# A minibinder at the cysteine loop of a probable arsenate reductase

A cysteine flanked by two serines sits where a loop runs into a helix on the target, a probable arsenate reductase from Pseudobdellovibrionaceae. Charged residues surround it, and a 94-residue minibinder faces this site with its first two helices. All structures and effects on binding described here are inferred by computation, not observed in experiments.

Target sequence: MTWVLLHNPSCSKSREAIEALRSIEGLEVRKYLEDPLDEAELRSLIQKLGTPVSSLVRTKEALFTEAPFDVNSTEKVIQHLAKKPKLMERPILIGSKAAAIGRPFEKIQELLEKN

Starting binder sequence: GPVEVVRLETTLSDDEKFASARRIERLIRARLAGRDIDGQLDLAIDKFDDQLFQRGIAVINLDEFDPDFKQALIDVLEENQRRLGLRVRVEVRQ

Co-folded model of the target and the binder:
């Protein structure tokens, strides 16, 4: 089973997730600011999260406050995050059936325990 | 209206900035032990990460925080700036 961690090296919470998960075999790390998710990947992620789509958007980030959009619209969230990956919440662990935002980190631990 | 901010400057490496962010979190938790501060602390650390990692300069709007948390953040930063590798200045801005 392959796990993918969406990672931002400049984010303290994302760095904590890497440190906590470094012993997991088969962990793929994706630096999503350098290798952004496309719209299909974002749609798949949203389906795996099972949380409101607004949870993916960093509404306190300057890019959002300068050009806000409807965070309750799945299509708007996908369109904006594909073009502006800095707006996406992090870290995120993606498994085959589900995903979790690591805020708090315990959400990622819960995902791993379910396998 | 006028806004109280804290300005942070640093020449630390990325690894040193991460170590400083963890130290700030620990110091604030100790000062406010027993308080539910996870949300406020996450907000503060995200602002530190978003600004300081990329530019070595951060201007953090203190009005976004509860008064007790704001004071603890200021105190921790001012009291520890040499150990944190940060130059700290509290300012009022228009």
């Amino acid at each position: 089973m392959t796990w993918v961690l969406l990672h931002n090296p400049s984010c303290s919470k994302s760095r904590e997730a890497i440190e906590a998960l470094r012993s997991i075999e088969g962990l793929e790390v994706r630096k999503y600011l350098e290798d952004p998710l496309d719209e299909a990947e974002l749609r798949s992620l949203i389906q795996k999260l099972g949380t409101p789509v607004s949870s993916l958007v960093r509404t306190k980030e300057a890019l959002f406050t300068e050009a806000p959009f409807d965070v309750n619209s799945t299509e708007k969230v996908i369109q904006h995050l594909a073009k502006k990956p800095k707006l996406m919440e992090r870290p995120i662990l993606i498994g085959s059936k589900a995903a979790a935002i690591g805020r708090p980190f315990e959400k990622i631990q819960e995902l791993l325990e379910k396998n | 209206g006028p806004v109280e901010v804290v300005r942070l400057e640093t020449t630390l490496s990325d690894d040193e900035k991460f170590a400083s962010a963890r130290r700030i979190e620990r110091l604030i938790r100790a000062r406010l032990a027993g308080r539910d501060i996870d949300g406020q602390l996450d907000l503060a650390i995200d602002k530190f990460d978003d600004q300081l990692f990329q530019r070595g300069i951060a201007v953090i709007n203190l009005d976004e925080f509860d008064p007790d948390f704001k004071q603890a953040l200021i105190d921790v930063l001012e009291e520890n700036q040499r150990r944190l590798g940060l130059r700290v200045r509290v300012e009022v801005r228009q």

Each round mutates the best design so far and is judged against it.

## The cysteine loop and nearby arginines

On helix 2, binder D46 forms salt bridges with target R90 and R103 near the like-charged E89, while binder D49 rests against target C11 and S12 and hydrogen-bonds to the serine's backbone and side chain. What does D46G+D49P do?

The pair is expected to reduce affinity sharply, and the binder can no longer be placed reliably. Lost carboxylates and a helix weakened by glycine and proline are both plausible causes, but the two mutations cannot be separated here.

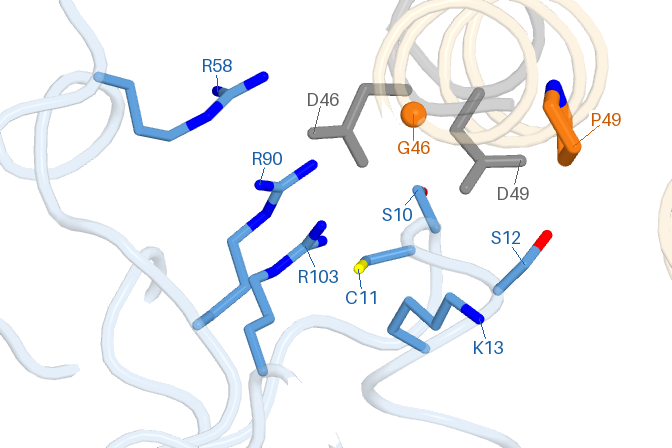
D46G+D49P overlaid on the earlier pose near target C11, S12, R90 and R103, with old side chains gray, new ones orange and target residues blue. Only one of the repeated predictions is pictured each time, with dashes for its possible hydrogen bonds; some don't hold up in repeat predictions, and the text doesn't count them.

Binder D15, on helix 1, pairs with target R15. How does D15Y+D49T fare, changing both this residue and the partner of target S12?

It comes out far behind in the prediction, with no dependable binding geometry. Threonine's hydroxyl may be a poor substitute for a carboxylate at S12, though losing the charge opposite R15 could also matter.

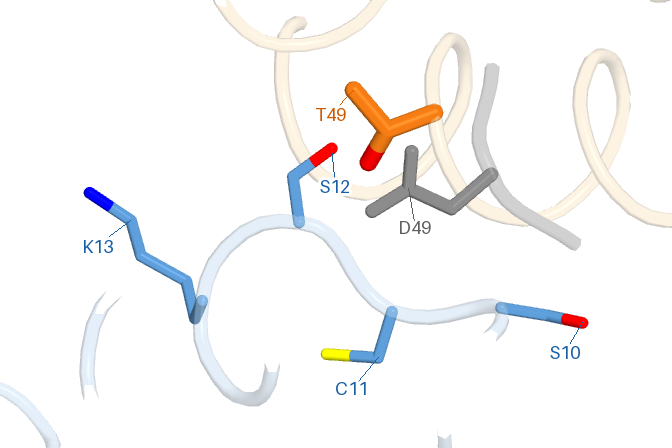
D49T overlaid on the earlier pose beside target S10, C11, S12 and K13.

## The edge of helix 2 and the surface of helix 3

Binder Q54, on helix 2, only grazes target K86. What follows from Q54E?

The predicted effect is positive, and Q54E is carried forward. E54 makes no lasting contact with the target, so any benefit may come from longer-range attraction to a site rich in lysine and arginine.

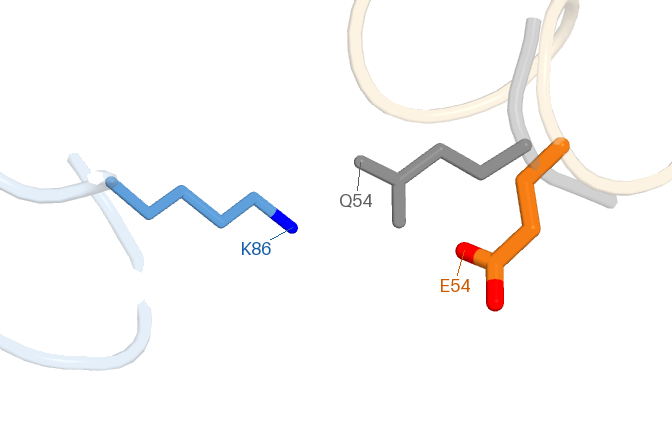
Q54E with target K86.

Binder R82, on helix 3, has no regular partner on the target. Does reversing its charge with R82D matter?

R82D is predicted to boost binding and joins the best design so far. D82 has no partner either, so contacts do not explain the gain. As with Q54E, a more negative binder may suit this site.

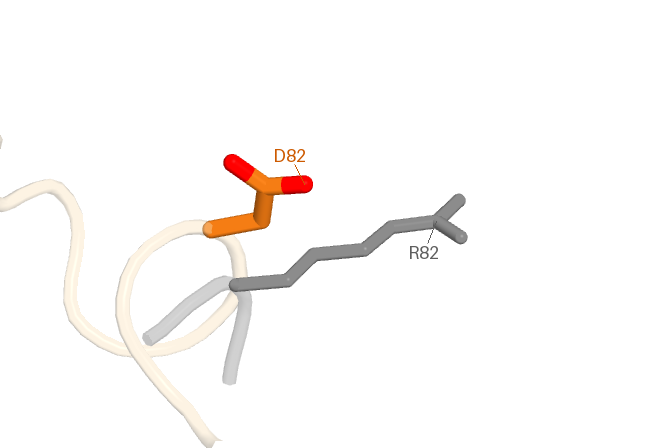
R82D, with no target residue close enough to draw.

## The aspartates of helix 2

Binder D50 forms salt bridges with target R58 and R90, close to the like-charged E61. What happens when D50E lengthens it by one methylene?

Predicted binding diminishes greatly. E50 keeps the bridge to R58 and stays near E61, but loses R90. Elsewhere, binder D42 loses its bridge to target K13, and binder F18 trades target E16 and E19 for S10. The longer side chain probably fits less well between the arginines.

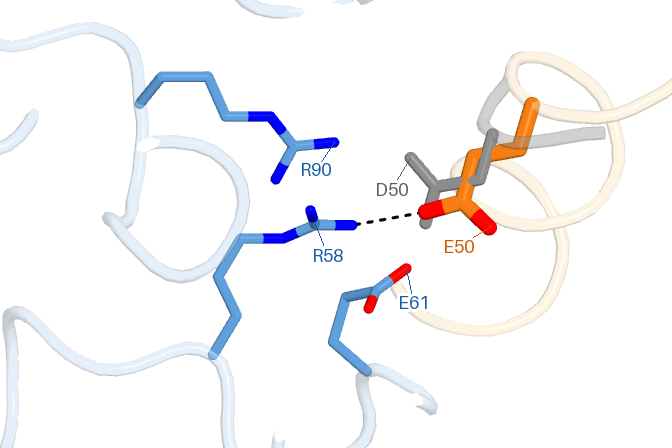
D50E among target R58, E61 and R90.

Binder D49 lies against target C11 and hydrogen-bonds to S12. What is the effect of D49L, similar in shape but nonpolar?

The predicted effect is strongly negative, and no convincing complex emerges. This single mutation isolates position 49, and suggests that packing cannot replace hydrogen bonds at the start of the target helix, where an exposed backbone amide typically welcomes a carboxylate.

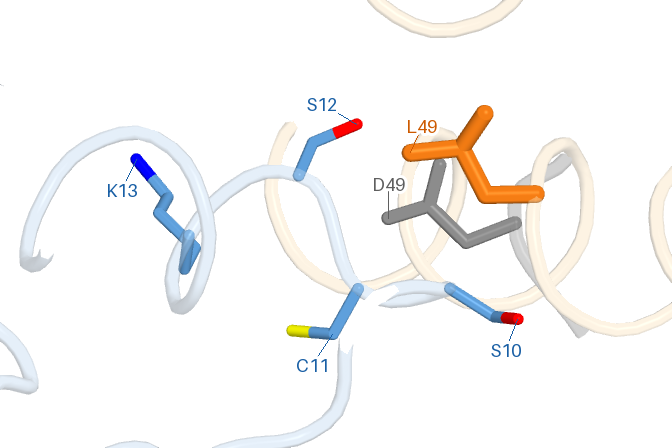
D49L overlaid on the earlier pose beside target S10, C11, S12 and K13.

## Helical positions outside the contact patch

Binder D68, on helix 3, does not engage the target. How does D68E compare?

The prediction is essentially unchanged, and the mutation is not kept. E68 also stays clear of the target, where the same charge at a different length presumably matters little.

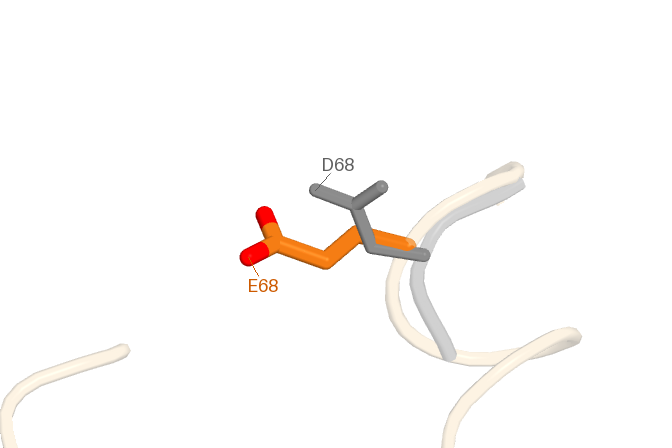
D68E, with no target residue within drawing range.

Neither binder S20 on helix 1 nor F48 on helix 2 holds a contact with the target. What comes of S20A+F48Y?

Together they are expected to enhance affinity, and both are carried forward. Neither new residue forms a persistent target contact. Alanine may stabilize its helix, or tyrosine may suit its surroundings in the binder, but neither can be credited alone.

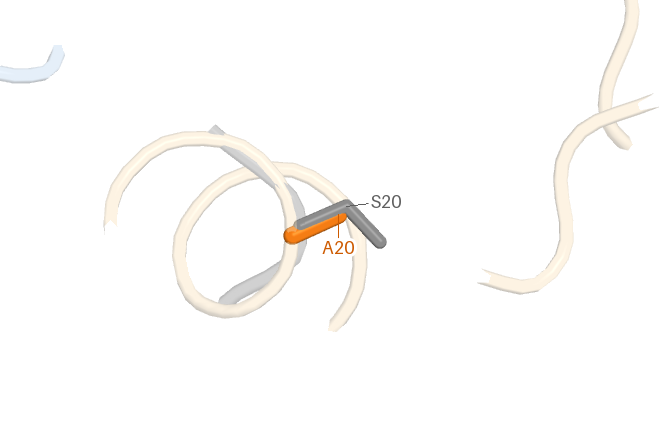
S20A, with no target residue near enough to show.

## Where helices 1 and 2 meet the target

Binder D14, on helix 1, brushes target R15. Where does D14L leave the design?

It comes out behind in the prediction. L14 skims target P9, S10 and R15, binder D49 gains contact with S10, and binder E54 bridges to target K86. These additions apparently fail to make up for removing a negative charge near R15.

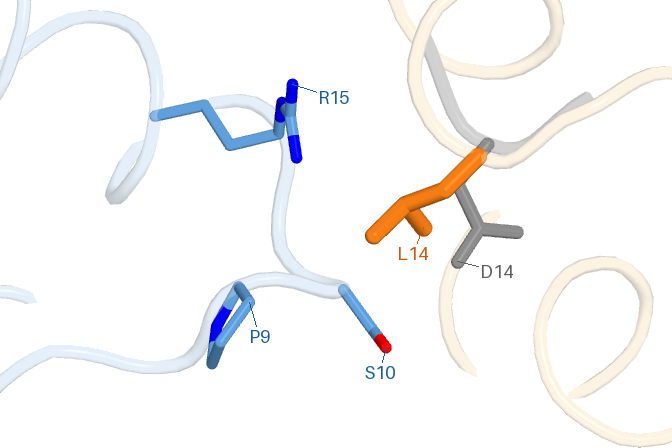
D14L near target P9, S10 and R15.

Binder L43, on helix 2, leans on target K60, while binder D68 has no target partner. What does L43Q+D68E change?

Expected affinity stays about level, and neither mutation is kept. Q43 makes only glancing contact with K60 and E68 remains unengaged, suggesting that the leucine's packing contributes little.

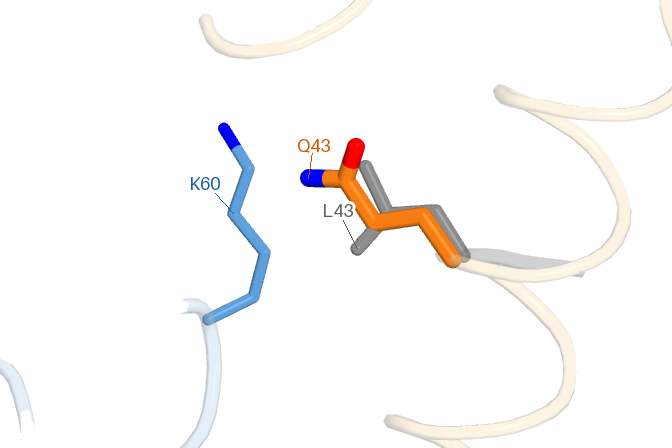
L43Q beside target K60.

Binder F18, on helix 1, lies across target S12, R15, E16 and E19. How does F18D turn out?

It is predicted to diminish binding severely, leaving the binder's placement uncertain. Aspartate probably gives up the ring's broad packing surface while bringing negative charge toward two target glutamates.

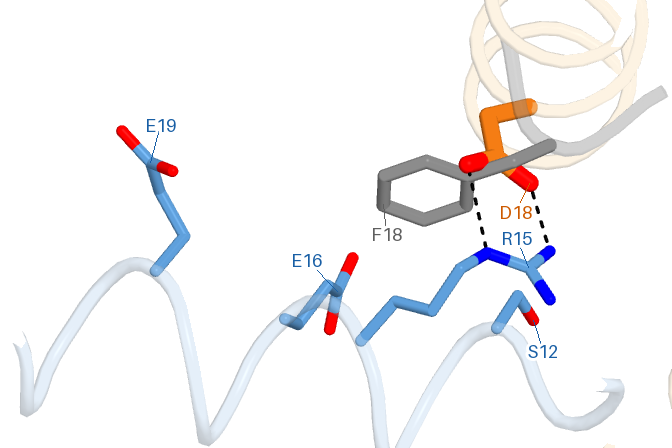
F18D overlaid on the earlier pose against target S12, R15, E16 and E19.

With S20A+F48Y now in place, binder D50 still bridges target R58 and R90. What does D50E do in this background?

The predicted effect is negative again, though less severe. E50 retains R58, remains near target E61 and loses R90, this time with no contact changes elsewhere. The repeated loss supports the idea that aspartate's length suits this pair of arginines.

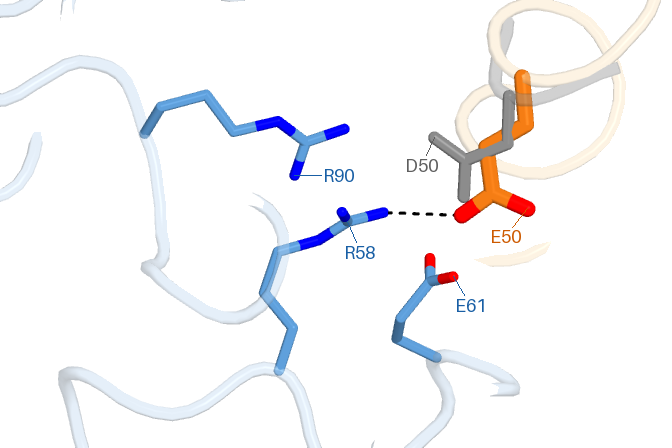
D50E with target R58, E61 and R90.

## The framework around the interface

Binder D68 and Q71, both on helix 3, lack stable target contacts. What is the result of D68E+Q71R?

The prediction is roughly a tie, so the best design so far stands. Neither new side chain engages the target, and this stretch of helix seems tolerant of polar substitutions.

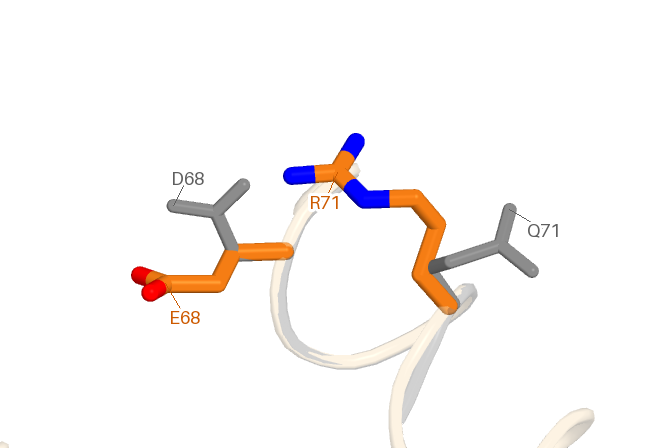
D68E+Q71R, with no target residue close enough to appear.

Binder A19 on helix 1 and A44 on helix 2 also have no consistent target partners. How does A19E+A44L fare?

A large drop in affinity is expected, and the complex has no reliable arrangement. The original contacts offer no explanation. One or both larger side chains may disturb how the binder's helices pack together.

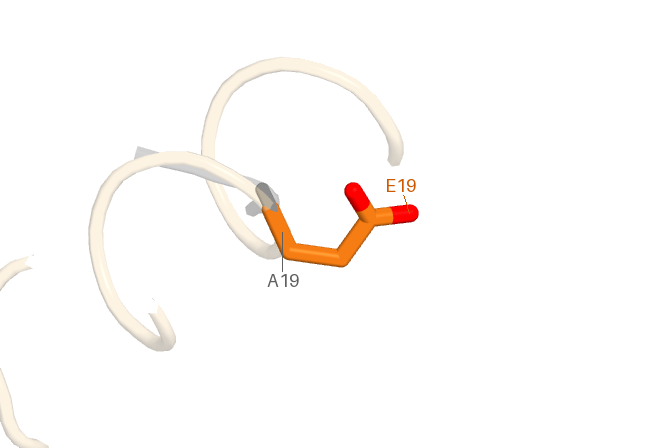
A19E, with no target residue near enough to draw.

## The target's cysteine loop and a binder loop

D49F puts an aromatic ring where the binder's aspartate meets target C11 and hydrogen-bonds to S12. What happens?

The variant falls far behind in the prediction and cannot be positioned with confidence. Like leucine and threonine, phenylalanine lacks the carboxylate that this spot appears to need, and its bulk may add crowding.

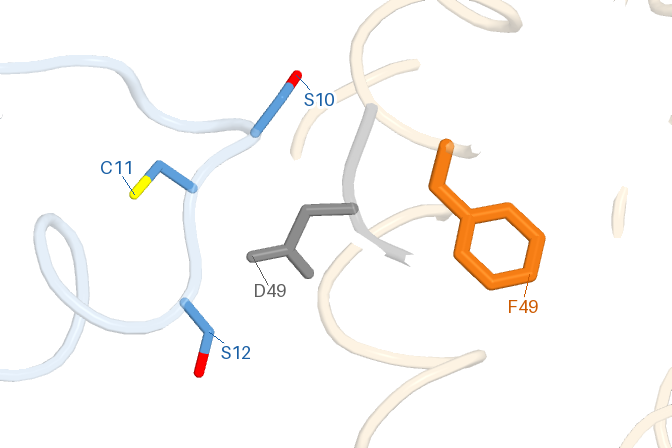
D49F overlaid on the earlier pose beside target S10, C11 and S12.

Binder T11 sits in a loop with no sustained target contact. Does T11N make a difference?

Predicted binding is about the same, and the mutation is left out. N11 also has no target partner, so exchanging these small polar residues probably changes little.

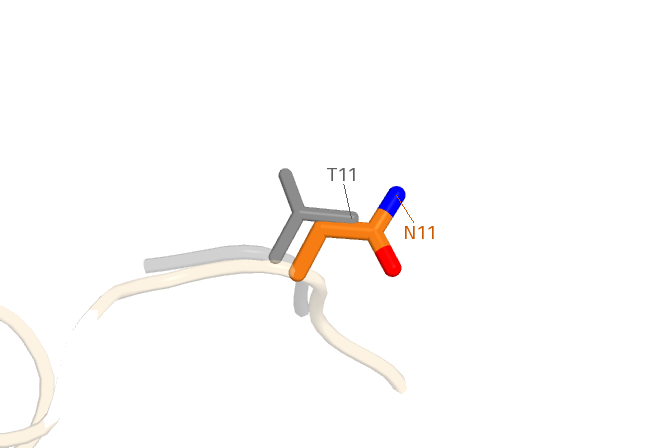
T11N, with no target residue within drawing range.

## The whole interface

The best design overall carries S20A+F48Y+Q54E+R82D and comes out far ahead of the start in the prediction, with a confidently modelled interface. None of these residues contacts the target steadily. The starting contacts persist, and binder D42 adds a salt bridge to target R103.

Final binder sequence: GPVEVVRLETTLSDDEKFAAARRIERLIRARLAGRDIDGQLDLAIDKYDDQLFERGIAVINLDEFDPDFKQALIDVLEENQDRLGLRVRVEVRQ

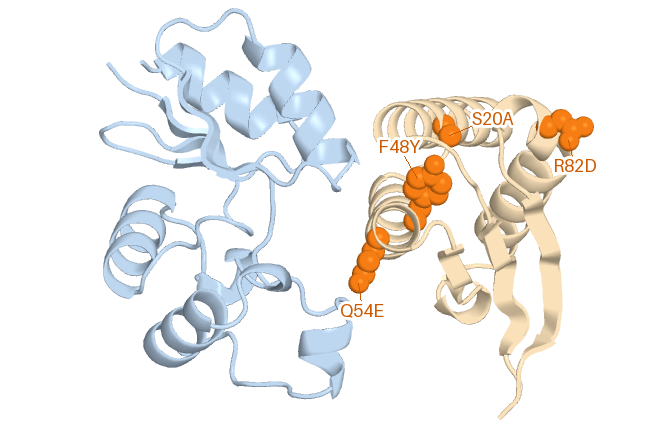
The final complex, with the target pale blue, the binder pale orange and side chains that differ from the start as orange spheres.

The predictions favor a binder with aspartate at 49 to hydrogen-bond to target S12, aspartate at 50 to span target R58 and R90, and a broad hydrophobic side chain such as phenylalanine at 18. Around them, binder D15, R22, E25, D42 and D46 pair with opposite charges on the target, although none is tested alone. Binder position 43 appears more forgiving.

Outside the contact patch, the predictions favor acidic residues at binder positions 54 and 82, along with A20 and Y48 as a pair. They disfavor hydrophobic replacements at 49 or 14, a longer acid at 50, aspartate at 18, glycine and proline together in helix 2, and the combined enlargement of A19 and A44.